The target is an Archease domain-containing protein from Bacteria candidate phyla.

Target sequence: MSAAGFERFDVAADVGVRAWGRTRAEAFAQAALGVLALAVAPDAVEARERREVRAQGDSPEALLVHWVNECLYVHEIEGFAVRRVEVLACDDALVHGVLEGEEIDPRRHRPAAAVRAATLDRAAVGMRDGCHVVSLLVDV

Starting binder sequence: DEEREAARELARLFSAAMLQHFPQWKGLSWESIEADVRERAERALKRIKNPEYREEFRESVEDVLEELRELHEEREAAAAQ

Structure prediction before any mutation:
Amino acid sequence: MSAAGFERFDVAADVGVRAWGRTRAEAFAQAALGVLALAVAPDAVEARERREVRAQGDSPEALLVHWVNECLYVHEIEGFAVRRVEVLACDDALVHGVLEGEEIDPRRHRPAAAVRAATLDRAAVGMRDGCHVVSLLVDV
Amino acid sequence: DEEREAARELARLFSAAMLQHFPQWKGLSWESIEADVRERAERALKRIKNPEYREEFRESVEDVLEELRELHEEREAAAAQ
């Protein structure tokens, strides 16, 4: 298993993303990237611009879900395709990160799926074997 | 007209996103919530070029702000009890 990464999983009819890292910040960055990758493959995206993203939550799971949903907002509403995600700060109540990418170009950024939102249902933030591991379901 | 339908779809997505975000505004003043919504709307508006369609989008923003205000007042009233 790589030091940081993400993977898709299915639970009944739902789609989920599990992500991990050596810090919670890395795990959160991988979670956002994993969910965004469902919509547009990062390899098809050039890192031309940066967008700062902040989210708040009153539990680790709420913070995770809110963080991912703010990233989805930038993608869906502001029309931004994402190549890379970095989390600069992650504490108990706040996440501050950066999305690197470019404006969506329908000819180059062929959407794989429409991802509407991440949900709190079965969201998890924890540790396993010294790694931070997070998971959440997404509504497609 | 494809441009008009795209602008209308963006307005629907924006409104849904604002309603979904509402729990994250817990504890904030209405003025702070309104300011956040309007700032987000201006960034989204950059995707619409046609002046008539931009105005239609702004009207949709006012509609969702009214809905959010009612939800905010209900939440504040419930918290006071």

All structures and binding outcomes here are computed predictions, and none has been measured in the laboratory.

How does F14L/Q24K, in the binder's first helix, compare with the starting design, our initial baseline?

Result: The mutant is predicted to bind much more weakly. L14 only grazes target Y73 and I77, as F14 does, while K24 keeps the contact with target H66 and adds a salt bridge to E70. These contacts do not explain the drop, and the substitutions are not carried forward.

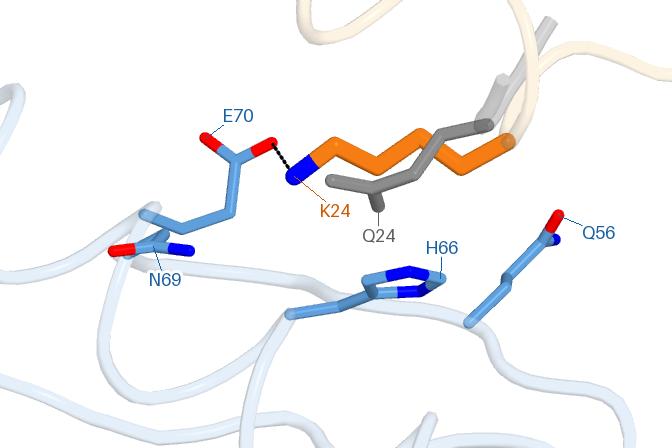
Q24K near target H66 and E70, with the old side chain gray, the new one orange and target residues blue. These views use one predicted model apiece and draw its polar contacts as dashes; the discussion ignores those that don't recur across predictions.

What happens with L10F/M18Y, which puts two aromatic rings on the first helix?

Result: Predicted binding is far weaker. In the baseline, L10 rests against target I77 and M18 against target Y73. The mutant has no reliable placement on the target, so neither substitution can be singled out.

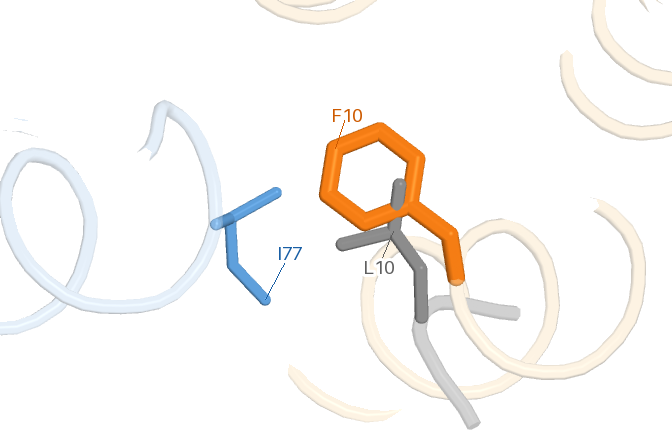
L10F beside target I77.

How does L13P/F14Q, at neighbouring positions in the same helix, fare?

Result: It is predicted to bind much more weakly, with no dependable bound arrangement. The original residues only brush the target, L13 at E76 and I77, and F14 at Y73 and I77. Proline may disrupt the helix, and glutamine removes a hydrophobic ring that could support the fold.

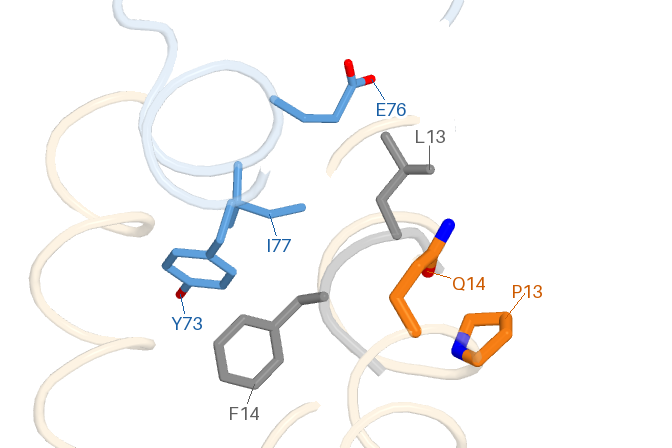
L13P/F14Q laid onto the baseline's pose, near target Y73, E76 and I77.

What does A17I/Q24Y do by enlarging two first-helix side chains?

Result: This mutant is also predicted to bind far more weakly. I17 keeps alanine's contact with target Y73 and reaches I77, while Y24 lies against target H66 as glutamine does. Crowding is possible, but the contacts show no clear cause.

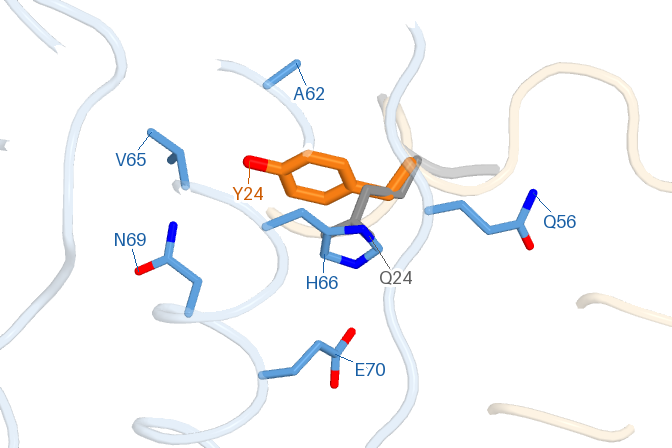
Q24Y among target Q56, H66, N69 and E70.

What is the effect of L13F alone?

Result: The mutant is predicted to bind more weakly. Where leucine skims target E76 and I77, phenylalanine presses against both and against R116. Binder F14 and R40 also gain contacts with target Y73. More contact need not help, and a nonpolar ring may be a poor partner for these charged neighbours.

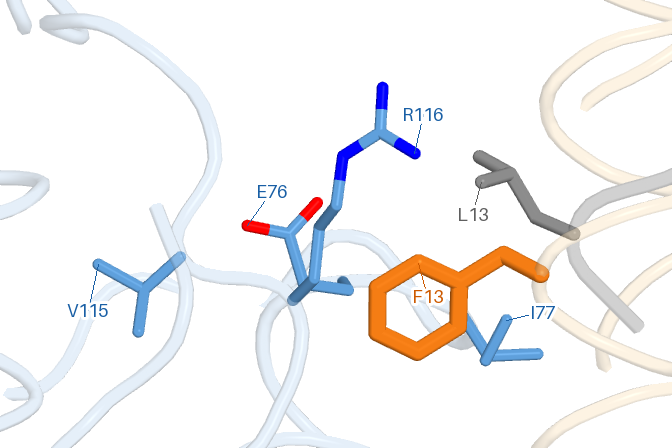
L13F with target E76, I77 and R116.

And L13F/Q24T?

Result: Predicted binding is much weaker than the baseline's, and the binder's position becomes uncertain. Since L13F alone costs less, Q24T probably adds to the loss. Threonine is short and branched, and may not replace glutamine against target H66.

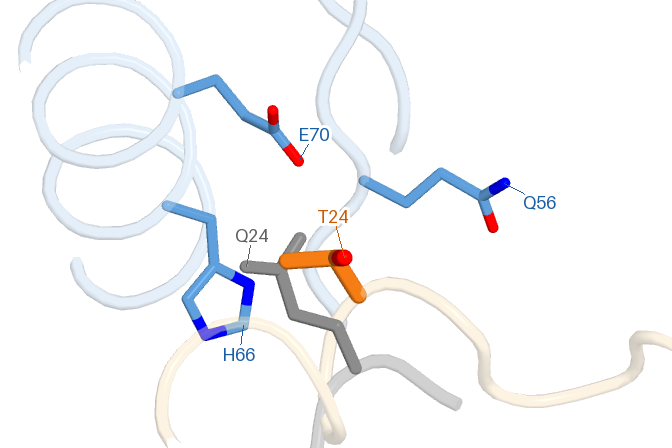
Q24T near target Q56, H66 and E70.

What follows from M18E, which adds an acid to the first helix?

Result: The mutant is predicted to bind far more weakly. E18 retains methionine's packing against target Y73 and adds a hydrogen bond to it, but binder R40 loses its salt bridge to target E70. The new negative charge may compete for that arginine or sit poorly on this acidic surface.

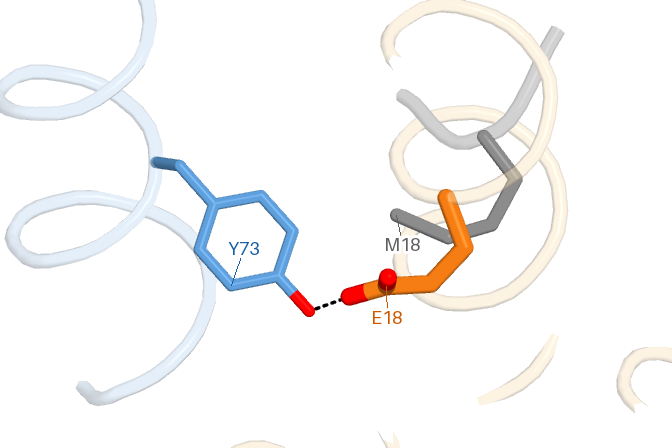
M18E beside target Y73.

How does A44G/R47F, in the binder's second helix, compare?

Result: It is predicted to bind much more weakly, and no trustworthy complex emerges. Baseline A44 lightly touches target I77, while R47 lies against target E78 and hydrogen bonds to the backbone of E76 and I77. Phenylalanine's side chain cannot make those bonds, and glycine may loosen the helix.

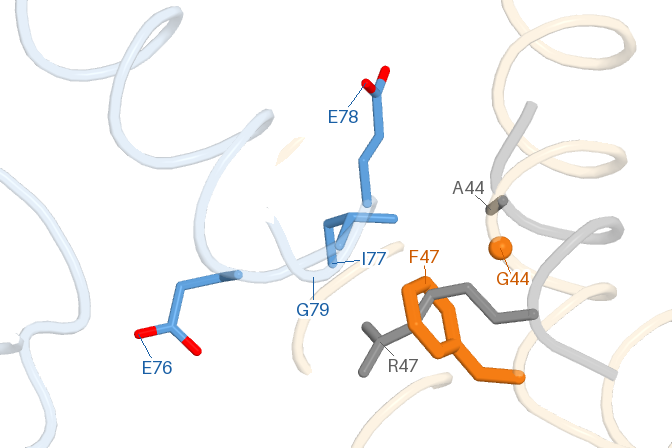
A44G/R47F near target E76, I77, E78 and G79.

What does R40M, also in the second helix, change?

Result: Predicted binding is weaker. Methionine keeps arginine's packing against target Y73 and gains a backbone hydrogen bond to it, but has no charge to pair with target E70. Losing that salt bridge is the likely cost.

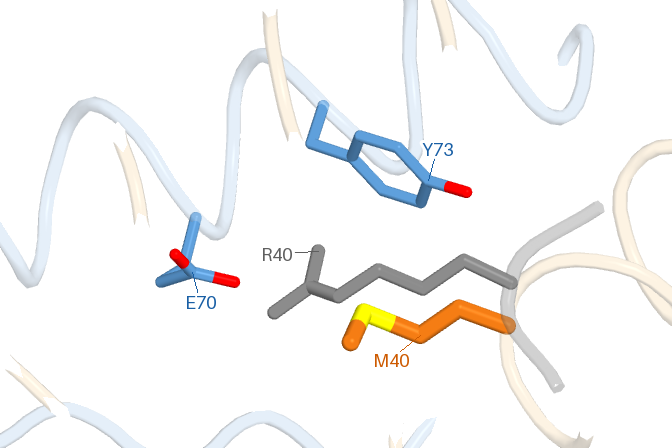
R40M with target E70 and Y73.

How does L13K/S32A, with a substitution in each helix, fare?

Result: The mutant is predicted to bind more tightly and becomes the baseline. K13 replaces leucine's glancing contacts with a salt bridge to target E76 and packing against I77. Lysine suits both, having a charged tip on a hydrocarbon stem. Position 32 makes no lasting target contact before or after, so L13K is the likelier contributor, though it is not tested alone.

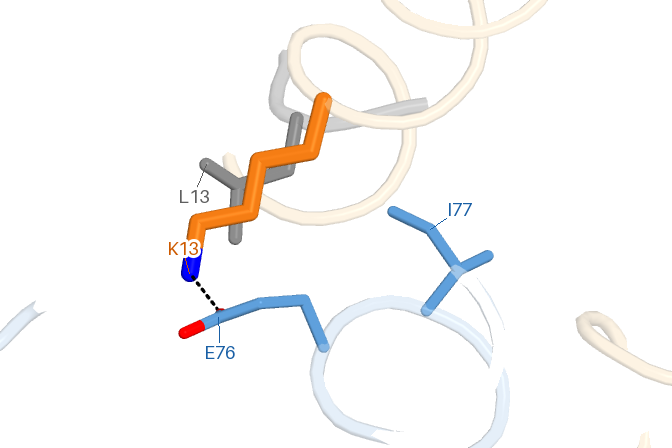
L13K beside target E76 and I77.

What happens when the second helix takes R43T/A44Y?

Result: Predicted binding falls far below the new baseline, with no credible placement on the target. Threonine cannot reproduce R43's salt bridge to target E78, and tyrosine may be too bulky where A44 just meets target I77.

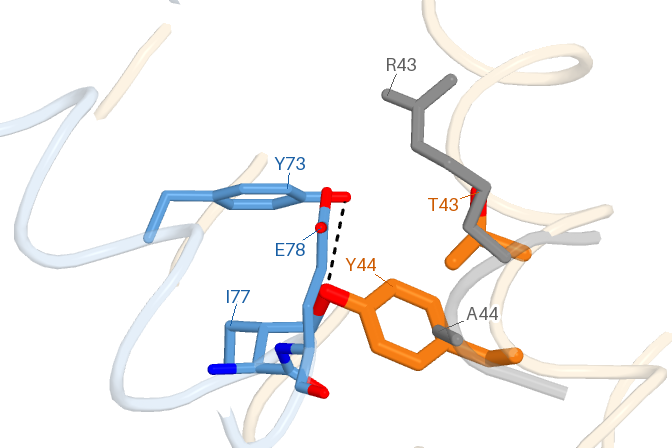
R43T/A44Y near target Y73, I77 and E78.

What about L10R/R40Q, which moves a positive charge between helices?

Result: It is predicted to bind much more weakly, and its bound position is unresolved. The mutant puts a charge where L10 meets hydrophobic target I77 and removes the charge that pairs with target E70. Either could hurt.

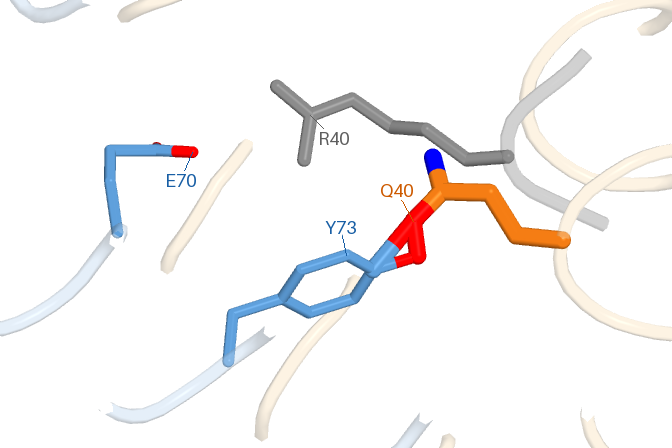
R40Q with target E70 and Y73.

How does M18K/R40T compare?

Result: The mutant is predicted to bind far more weakly. Both new residues still lie against target Y73, and binder Q24 gains a hydrogen bond to target E70. However, position 40's salt bridge to E70 is gone, and binder R43 comes close to the like-charged target R51. The lysine apparently does not make up for the missing arginine.

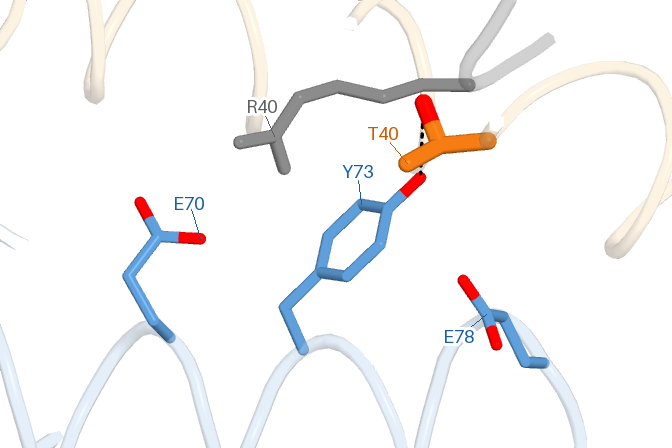
R40T near target E70, Y73 and E78.

What is the effect of Q20V in the first helix?

Result: This mutant is predicted to bind more tightly and is the next baseline. Glutamine only skims target N69 and A117, whereas valine settles against N69. Binder Q24 gains packing against target Q56 and a hydrogen bond to E70, while R43 and R47 lose packing against target E78 and G79, respectively. A nonpolar side chain at position 20 seems to seat this end of the helix better.

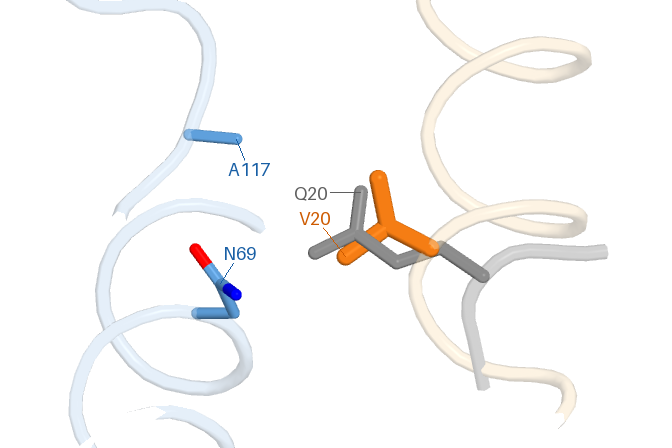
Q20V beside target N69 and A117.

What does L10F/V20L do by enlarging two hydrophobic side chains?

Result: Predicted binding is tighter, and both substitutions join the baseline. F10 keeps the contact with target I77, and L20 the contact with target N69. Binder F14 now also packs against I77, while R40 loses its packing against target Y73. The larger residues may fill the interface better, though their shares cannot be separated. Phenylalanine's fit here casts suspicion on M18Y in the earlier L10F/M18Y mutant, although the baselines differ.

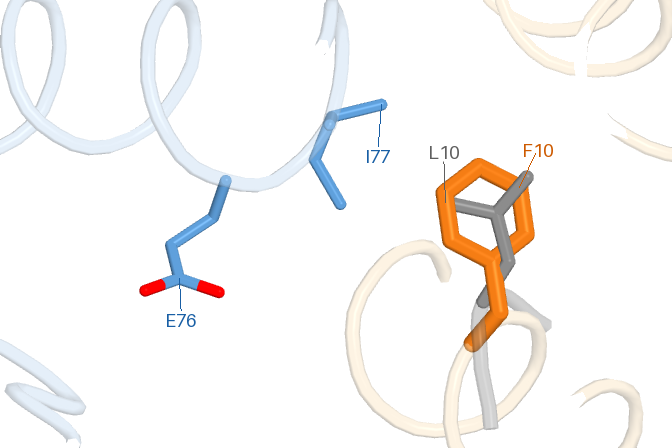
L10F near target E76 and I77.

How does K26D/R47Q, in the binder's loop and second helix, fare?

Result: It is predicted to bind about as tightly as the baseline, which is retained. D26 gives up lysine's salt bridge to target D58. Q47 trades arginine's packing against target E78 and hydrogen bonds to the E76 and I77 backbone for a hydrogen bond to the E78 backbone. Neither positive charge appears essential, though the two effects could offset each other.

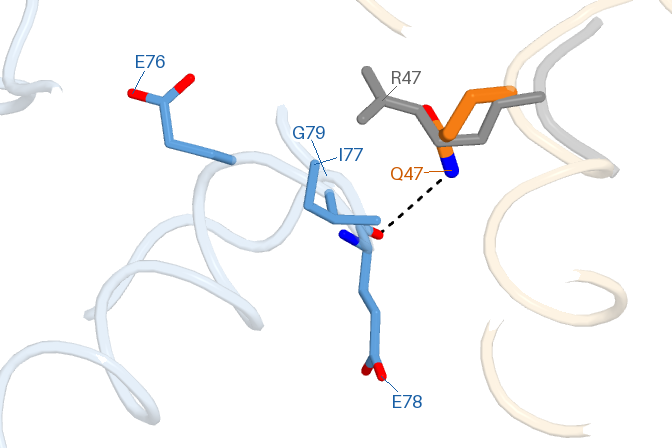
R47Q with target E76, I77, E78 and G79.

What happens with A17S/R40Y?

Result: The mutant is predicted to bind much more weakly. S17 loosens alanine's contact with target Y73. Y40 engages Y73 but exchanges the salt bridge to target E70 for a hydrogen bond. Binder F14 also loses its packing against target I77, and Q24 its hydrogen bonds with target Q56. The lost charge probably contributes, as with R40M.

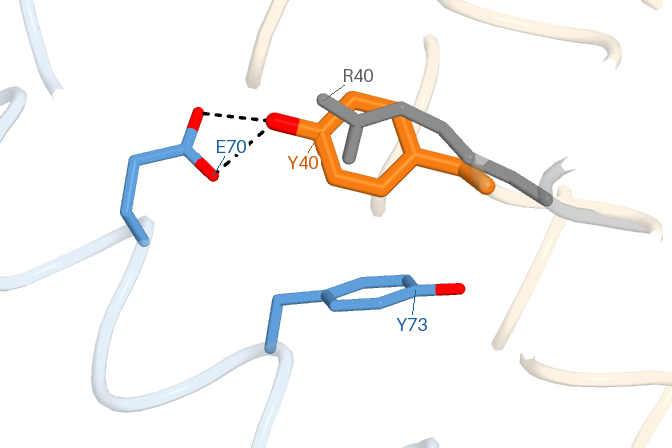
R40Y beside target E70 and Y73.

The best design overall carries L10F/L13K/Q20L/S32A. It is predicted to bind much more tightly than the starting design, with a confidently modelled interface.

Final binder sequence: DEEREAAREFARKFSAAMLLHFPQWKGLSWEAIEADVRERAERALKRIKNPEYREEFRESVEDVLEELRELHEEREAAAAQ

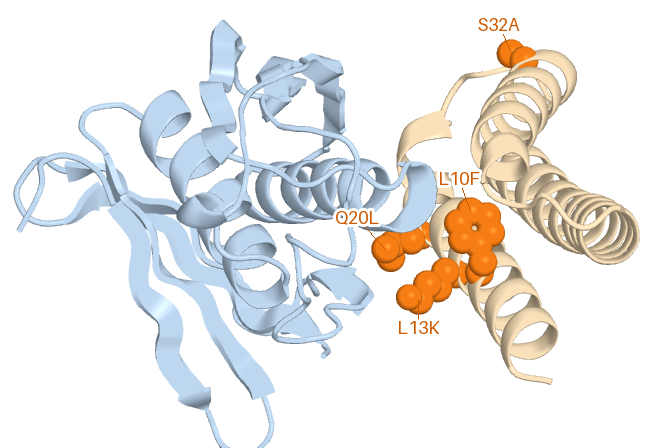
The final complex, with the target pale blue, the binder pale orange and side chains that differ from the start as orange spheres.

The predictions favor a binder that covers the target's helical face with nonpolar side chains and meets its glutamates with positive charges. Binder F10 and F14 cover target I77, small A17 and flexible M18 lie against Y73, and valine or leucine at position 20 suits N69. Binder K13 pairs with target E76, R40 with E70 and R43 with E78. The evidence for R40 is the most direct, since replacing it alone weakens predicted binding and no mutant lacking it holds up.

Polar contacts complete the modelled interface. Binder H21 and Q24 hydrogen bond to target E70, and Q24 also engages A55, Q56 and H66. Binder K26 and R47 look more negotiable, at least when 47 can still hydrogen bond to the target backbone.

The predictions argue against an acid at binder position 18, phenylalanine at 13 and an uncharged residue at 40. Less certainly, because these changes come in pairs, they discourage replacing A17, Q24, R43 or A44, or putting proline or glycine in the contacting helices. Added contacts alone are a poor guide, as several mutants gain them and are still predicted to bind more weakly.